# Recognition of a glyoxalase-family protein by a helical minibinder

The target is an Oxalobacteraceae protein of the glyoxalase/bleomycin resistance protein/dioxygenase superfamily, shown here as what may be a single domain. Its site combines a helical face, a loop and the tip of a strand pair, mixing nonpolar and charged side chains. The binder has 67 residues.

Target sequence: MHAWLKPAIPKLASLNIERSVVFFEHLGFERVLVEPTVAMVSRGPVDIHFWLTSDASVPRATGCRVNVDDIEALYQEYLALDVVHPDDLLGDKAWGKREFSILDIDGNVLTFAAAIPAAA

Starting binder: MTSAELLKWLAEKGRDEEVFKRLKRALAEGGVDEEKIKKARNRAQYYQLVLEALDEGKEEVVEKIRS

Structure prediction before any mutation:
């Protein structure tokens, strides 16, 4: 009998747990669990965990990738919030995915990716 | 006010162009590192600088933005 893996849950560093949760609520996530040093938020099937650090360099070096069904709609949503990473606007990338990134409030990079649609 | 409360206020009010102009002016006048200000290119990055200023005890920056 072999165990099947389920999707991973990113763990992102946070300089202030409640502040990270508030930021992700503006991104359309819901708080699941909030404690002094850890938190969990979710949007649809995507879960993200936060852990507290006092080292500001850590969140600036961490991040994750998230698969998206309707990336154009998500891009417009996050563009309207002015949170899109200025160096990674929506585009088709050399590795064959349509992507954009956001920066969270502590500097974590979240990259949203989707398949490039077949020719229109 | 807590850092999280300030972020909530910024996300709600910082879309107003007059508020955002006040925010940028307050950072420049409040002794925030000029190199960090030059690198900021969207509202979320500017909000990060404001939250850092609050955490450093620079409450006058926050007061100028909210006035």
């Amino acid at each position: 009998m072999h165990a099947w893996l389920k999707p991973a849950i990113p763990k992102l560093a946070s300089l202030n747990i409640e502040r990270s949760v508030v930021f992700f609520e503006h991104l359309g996530f819901e708080r699941v669990l909030v404690e002094p040093t850890v938190a969990m938020v979710s949007r649809g099937p995507v879960d993200i965990h936060f852990w507290l650090t006092s080292d500001a360099s850590v969140p600036r070096a961490t991040g994750c990738r998230v698969n998206v069904d309707d990336i154009e709609a998500l891009y417009q949503e996050y563009l309207a919030l002015d949170v899109v990473h200025p160096d990674d606007l929506l585009g088709d990338k050399a590795w064959g995915k349509r992507e954009f990134s956001i920066l969270d409030i502590d500097g974590n990079v979240l990259t949203f990716a989707a398949a490039i649609p077949a020719a229109a | 006010m807590t850092s999280a409360e300030l972020l909530k206020w910024l996300a709600e009010k910082g879309r107003d162009e007059e508020v955002f102009k006040r925010l940028k002016r307050a950072l420049a006048e409040g002794g925030v590192d000029e190199e960090k200000i030059k690198k900021a290119r969207n509202r979320a990055q500017y909000y990060q600088l404001v939250l850092e200023a609050l955490d450093e005890g620079k409450e006058e920056v926050v007061e100028k933005i909210r006035s």

All structures and all shifts in binding are computed predictions, with no measurement to confirm them.

At the start, binder helix 1 lies along the target's helical face, from E18 to H26. Binder residues 41 to 43 meet the target loop from D82 to D87, and binder helix 4 crosses target L103 and I105. Every change is made in the binder, and each mutant is compared with the template, the best design up to that point.

## The binder's loops and the start of helix 1

The first mutant combines R41Y with R43Y and is computed to be strongly unfavorable. In the template, loop residue R41 rests on target P86 and pairs with D87, while R43, which opens helix 4, forms a salt bridge and a backbone hydrogen bond with target D82. The mutant has no reliable pose. Neutral tyrosines probably complement this acidic loop poorly, although the two changes cannot be judged separately.

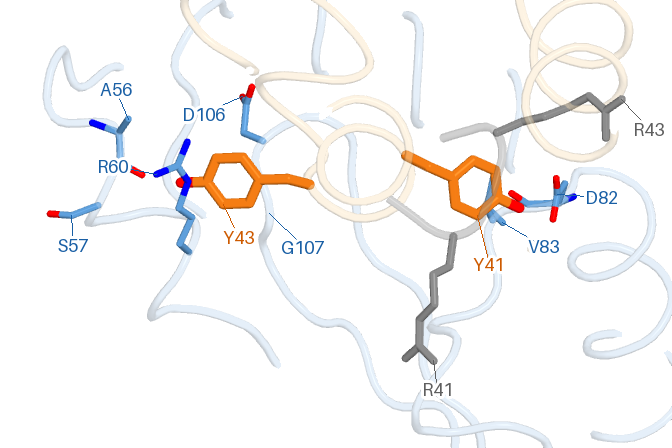
R41Y and R43Y laid onto the template's pose near target D82 and V83, with old side chains gray, new ones orange and target residues blue. Dashes in these pictures mark polar contacts in a single prediction; the discussion ignores those that don't recur across predictions.

A4R, in helix 1, is also computed to be highly unfavorable. The alanine sits against target E18 and R19, and with arginine the binder can no longer be placed with confidence. Pairing with E18 is conceivable, but the site may simply lack room for a long side chain.

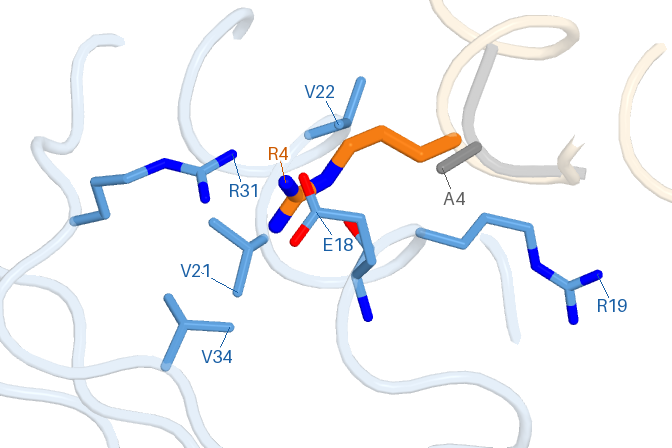
A4R laid onto the template's pose beside target E18, R19 and V22.

For R15V, the computed effect is again very unfavorable. This loop arginine only grazes target A80 and L81, yet the mutant's pose is uncertain. Such light contact does not explain the loss; one possibility is that a branched valine distorts the binder's loop.

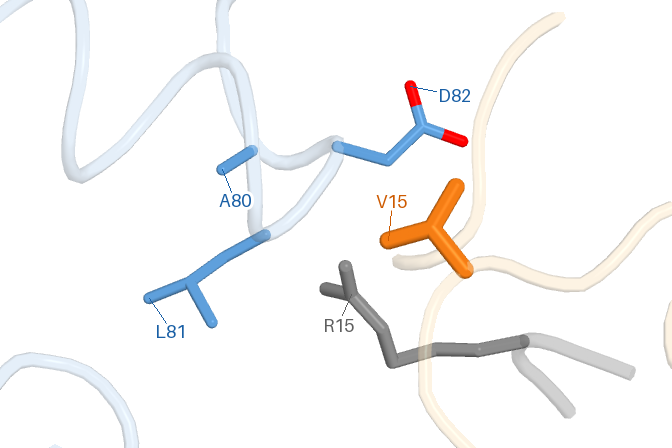
R15V near target A80, L81 and D82.

## Helices 4 and 1 around target I105

A44V and Q45L, made together in helix 4, are computed to be favorable. A44 meets only target V83, whereas V44 also reaches F23, L103 and I105. L45 keeps the glutamine's contact with target L103, and binder Q48 gains a hydrogen bond to the backbone of target D104. Fuller coverage of a hydrophobic patch is the likely benefit, though neither change is tested alone. This mutant becomes the template.

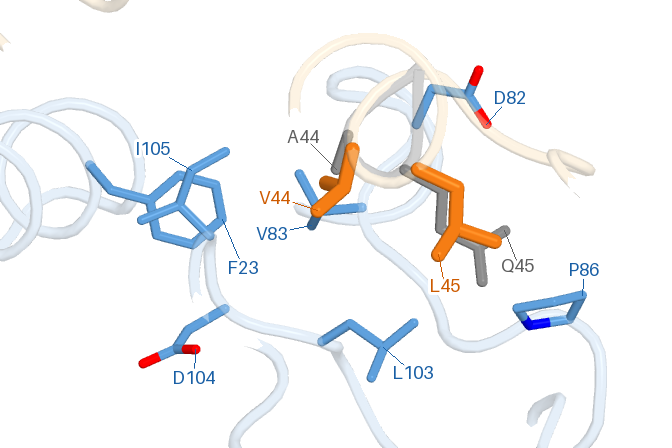
A44V and Q45L among target F23, V83, L103 and I105.

In helix 1, L7F is computed to be unfavorable. The leucine nestles among target R19, V22, F23 and I105; phenylalanine keeps the nonpolar partners but loses R19. A flat, rigid ring seems to follow this surface less well than a branched aliphatic chain.

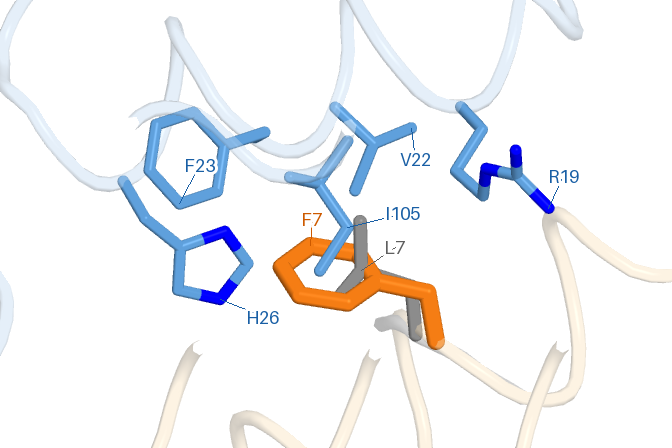
L7F among target R19, V22, F23 and I105.

Y47M, in helix 4, is computed to be markedly unfavorable. Both side chains merely brush target I105, but in the mutant binder V44 loses its own contact with I105. The tyrosine may therefore support the surrounding structure more than it binds the target.

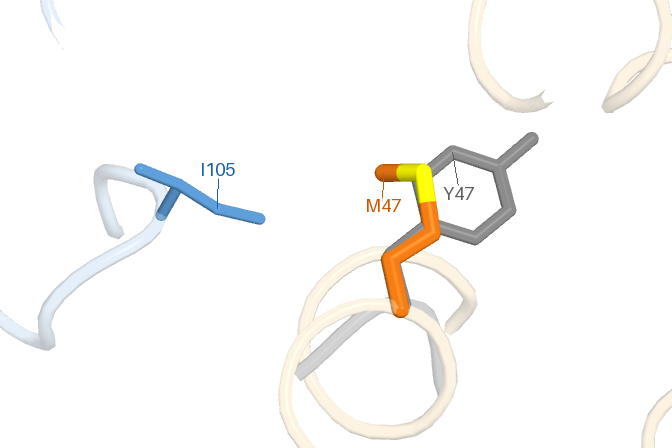
Y47M next to target I105.

Further along helix 4, D55W gives a result computed to be strongly unfavorable. The aspartate forms a salt bridge with target R19, and the tryptophan mutant yields no trustworthy pose. Lost charge pairing, added bulk or both could be responsible.

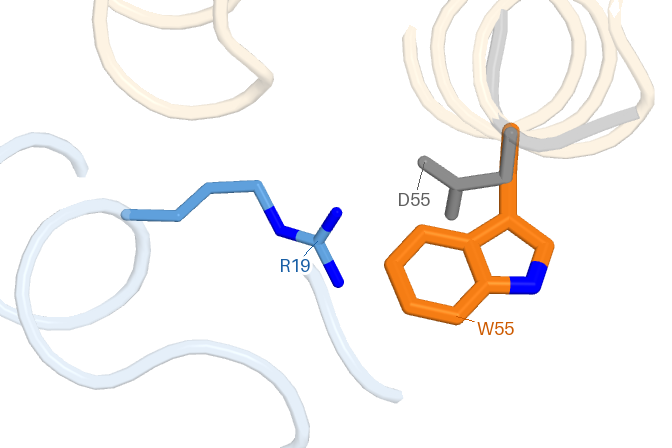
D55W laid onto the template's pose beside target R19.

Y47H is computed to be very unfavorable as well. Histidine makes the same glancing contact with target I105, so the contacts offer no explanation. Since neither methionine nor a smaller ring substitutes for tyrosine, its particular size and shape may matter within the binder.

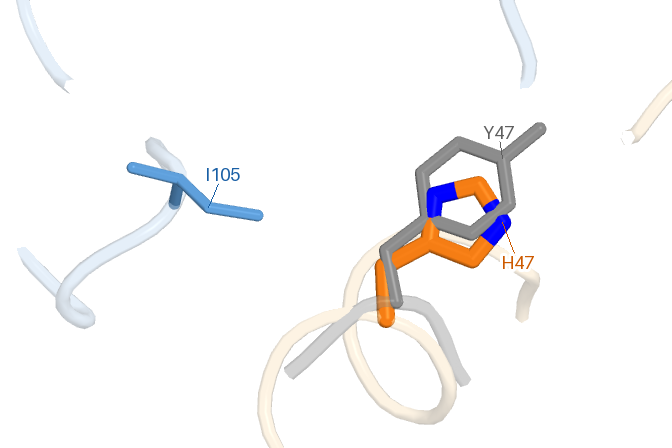
Y47H next to target I105.

## The polar rim and the adjoining nonpolar patch

The loop change N42E is computed to be highly unfavorable. The asparagine hydrogen-bonds to the backbone of target V84, and the mutant has no dependable pose. Glutamate is longer, lacks the amide's donor group and brings negative charge toward target D82, any of which could disrupt the fit.

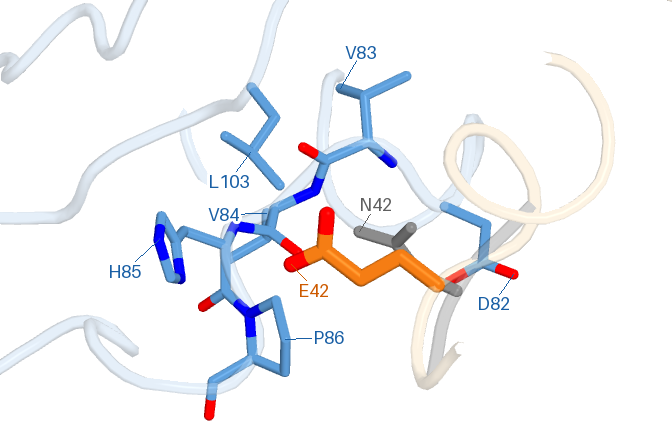
N42E laid onto the template's pose near target D82, V83 and V84.

With A4Q, the outcome is computed to be strongly unfavorable. The close fit of alanine against target E18 and R19 gives way to an uncertain pose. Glutamine is neutral, which suggests that size, more than charge, is the difficulty here.

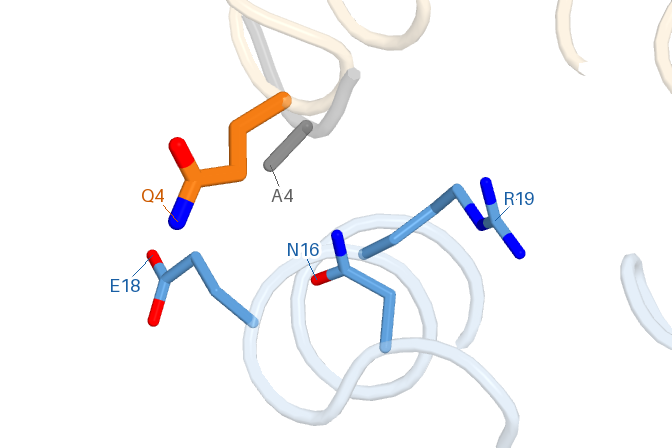
A4Q beside target N16, E18 and R19.

Q48R, in helix 4, is computed to be favorable. Like glutamine, arginine lies against target I105 and hydrogen-bonds to its backbone. It gives up the bond to target D104 and approaches the similarly charged R60. Elsewhere, binder R43 gains a backbone-to-backbone hydrogen bond with target D82, while binder D55 loses its salt bridge to target R19. These mixed effects do not clearly explain the gain, but they suggest that the D55 bridge is dispensable. R48 is carried into the template.

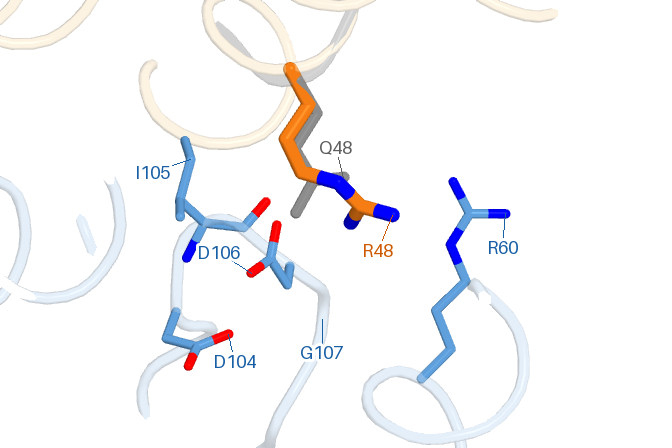
Q48R near target R60, D104 and I105.

Combining A4V with the reversion V44A is computed to be very unfavorable. V4 still meets target E18 and R19, but A44 retains only V83, losing F23 and I105. Binder R48 loses its bond to the target I105 backbone, and binder R43 its backbone-to-backbone bond with target D82. New contacts from binder L45 to target P86 and binder R48 to target D106, along with a restored D55 salt bridge, do not compensate. Thinner packing at position 44 is a plausible cause, but V4 may contribute too.

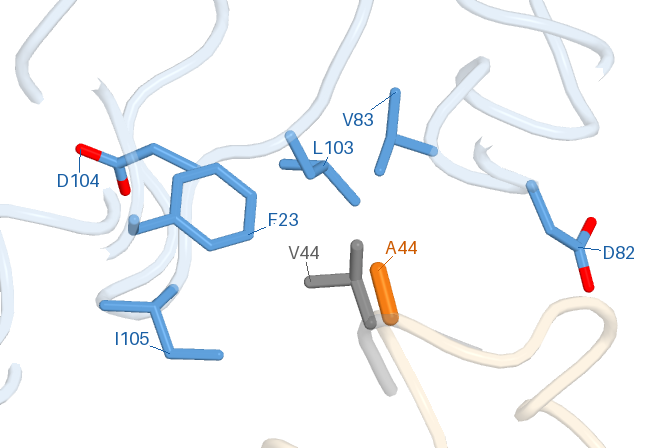
V44A facing target F23, V83 and I105.

## Helix 1 and the charged flanks

Tried on the current template, L7F is once more computed to be unfavorable. The ring now reaches target H26 but again abandons R19. Binder N42 and R43 each lose a contact with target D82, and binder V44 parts from target V83, as though the larger side chain shifts the whole binder.

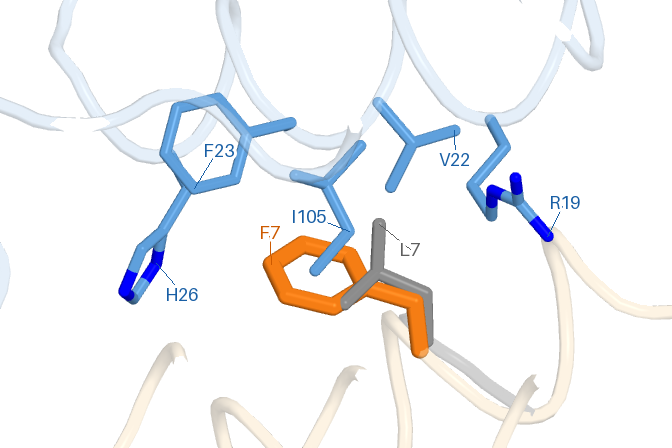
L7F among target R19, V22, F23, H26 and I105.

A4N is computed to be markedly unfavorable. Asparagine still touches target E18 and hydrogen-bonds to the R19 backbone. However, binder S3 switches its hydrogen bond from target R19 to N16, and binder N42 loses contact with target D82. As with the other enlargements of A4, crowding is the probable cost, and a new hydrogen bond does not offset it.

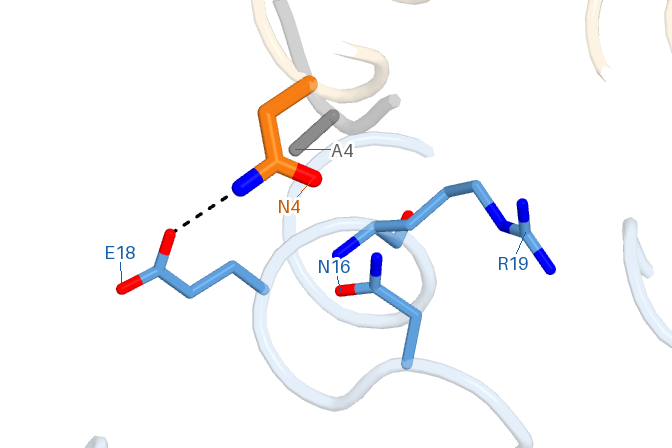
A4N beside target N16, E18 and R19.

The pair R41A and E52G is computed to be highly unfavorable. It removes the side chains that form salt bridges with target D87 and R60, respectively, and leaves no credible pose. Alanine also offers less surface to target P86, and glycine may loosen helix 4. The share due to each change is unknown.

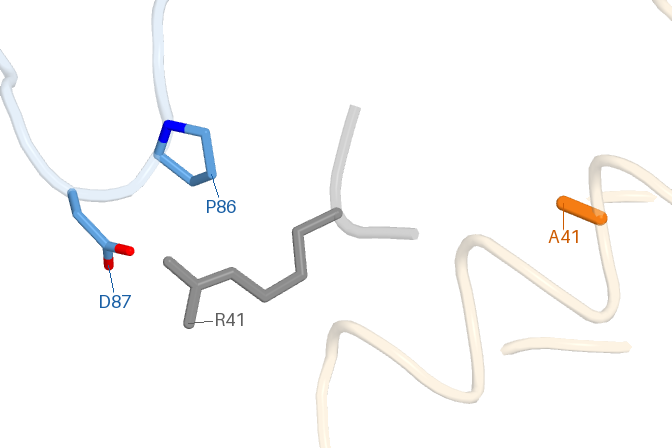
R41A laid onto the template's pose near target P86 and D87.

A11L, in helix 1, is computed to be favorable. Alanine touches only target H26, while leucine extends to F23 as well. The added nonpolar contact appears to outweigh the loss of binder N42's packing and R43's backbone-to-backbone bond with target D82. The template now includes L11.

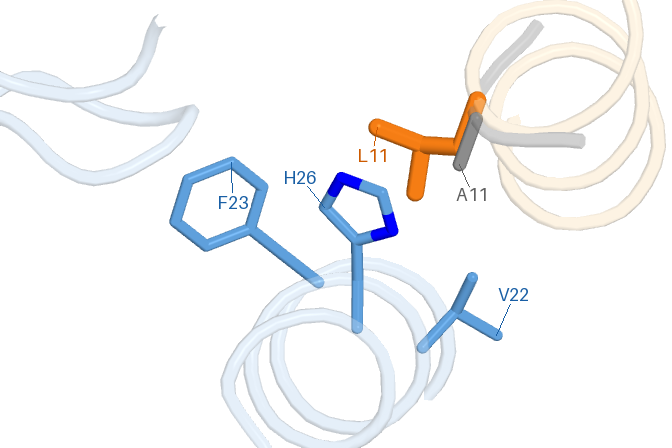
A11L beside target V22, F23 and H26.

R48F has an effect computed to be unfavorable. The arginine's packing and hydrogen bond with target I105 are replaced by faint contacts with target L15, R60, I105 and D106. Removing the like charge near R60 is evidently not enough. A flexible hydrogen-bond donor, which both glutamine and arginine provide, seems better suited to this exposed backbone.

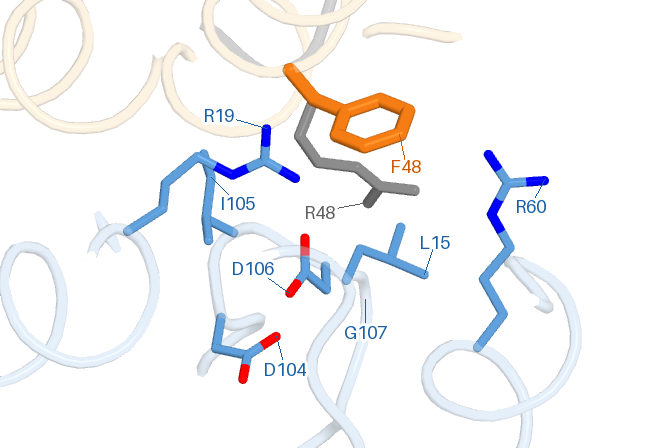
R48F near target L15, R60, I105 and D106.

L7R is computed to be strongly unfavorable. The leucine's contacts with target R19, V22, F23 and I105 give way to a pose too uncertain to interpret. Arginine would put a charge into a largely nonpolar hollow beside the positive R19, a likely worse mismatch than phenylalanine's shape.

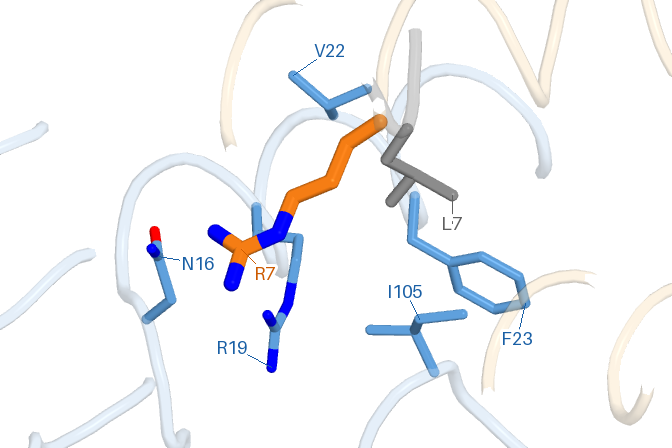
L7R laid onto the template's pose among target R19, V22, F23 and I105.

## The interface as a whole

The best design carries A11L, A44V, Q45L and Q48R. It has a confidently modelled interface and is computed to be far more favorable than the starting binder.

Final binder: MTSAELLKWLLEKGRDEEVFKRLKRALAEGGVDEEKIKKARNRVLYYRLVLEALDEGKEEVVEKIRS

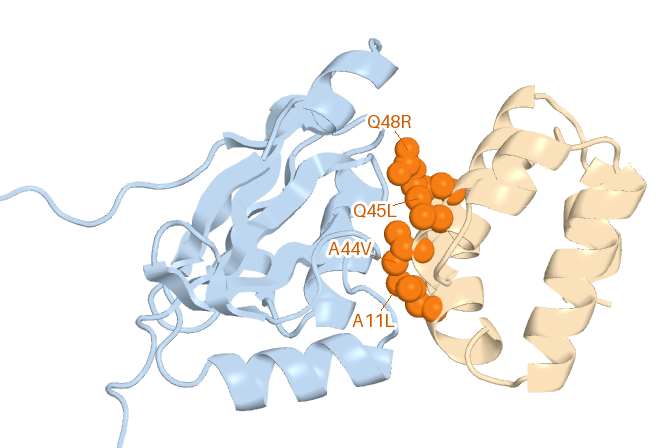
The final complex, with the target pale blue, the binder pale orange and side chains that differ from the start as orange spheres.

The predictions favor aliphatic coverage of the target patch formed by V22, F23, V83, L103 and I105. Binder L7, L11, V44, L45 and L51 supply it, with V44 and L45 supported as a pair. Fit matters alongside hydrophobicity: position 11 benefits from growing to leucine, position 7 prefers leucine to phenylalanine or arginine, and position 4 does best as alanine against target E18 and R19.

Around this patch, the predictions favor polar groups matched to the target's backbone and charges. Binder R48 hydrogen-bonds to the backbone of target I105, N42 to that of V84, and R15, in the final model, to that of A80. Binder R41, R43 and E52 pair with target D87, D82 and R60, although they are changed only in pairs. The models argue against acid at binder position 42, phenylalanine at 48 and tryptophan at 55, and against assuming that residues with little direct contact, such as binder Y47, are free to change.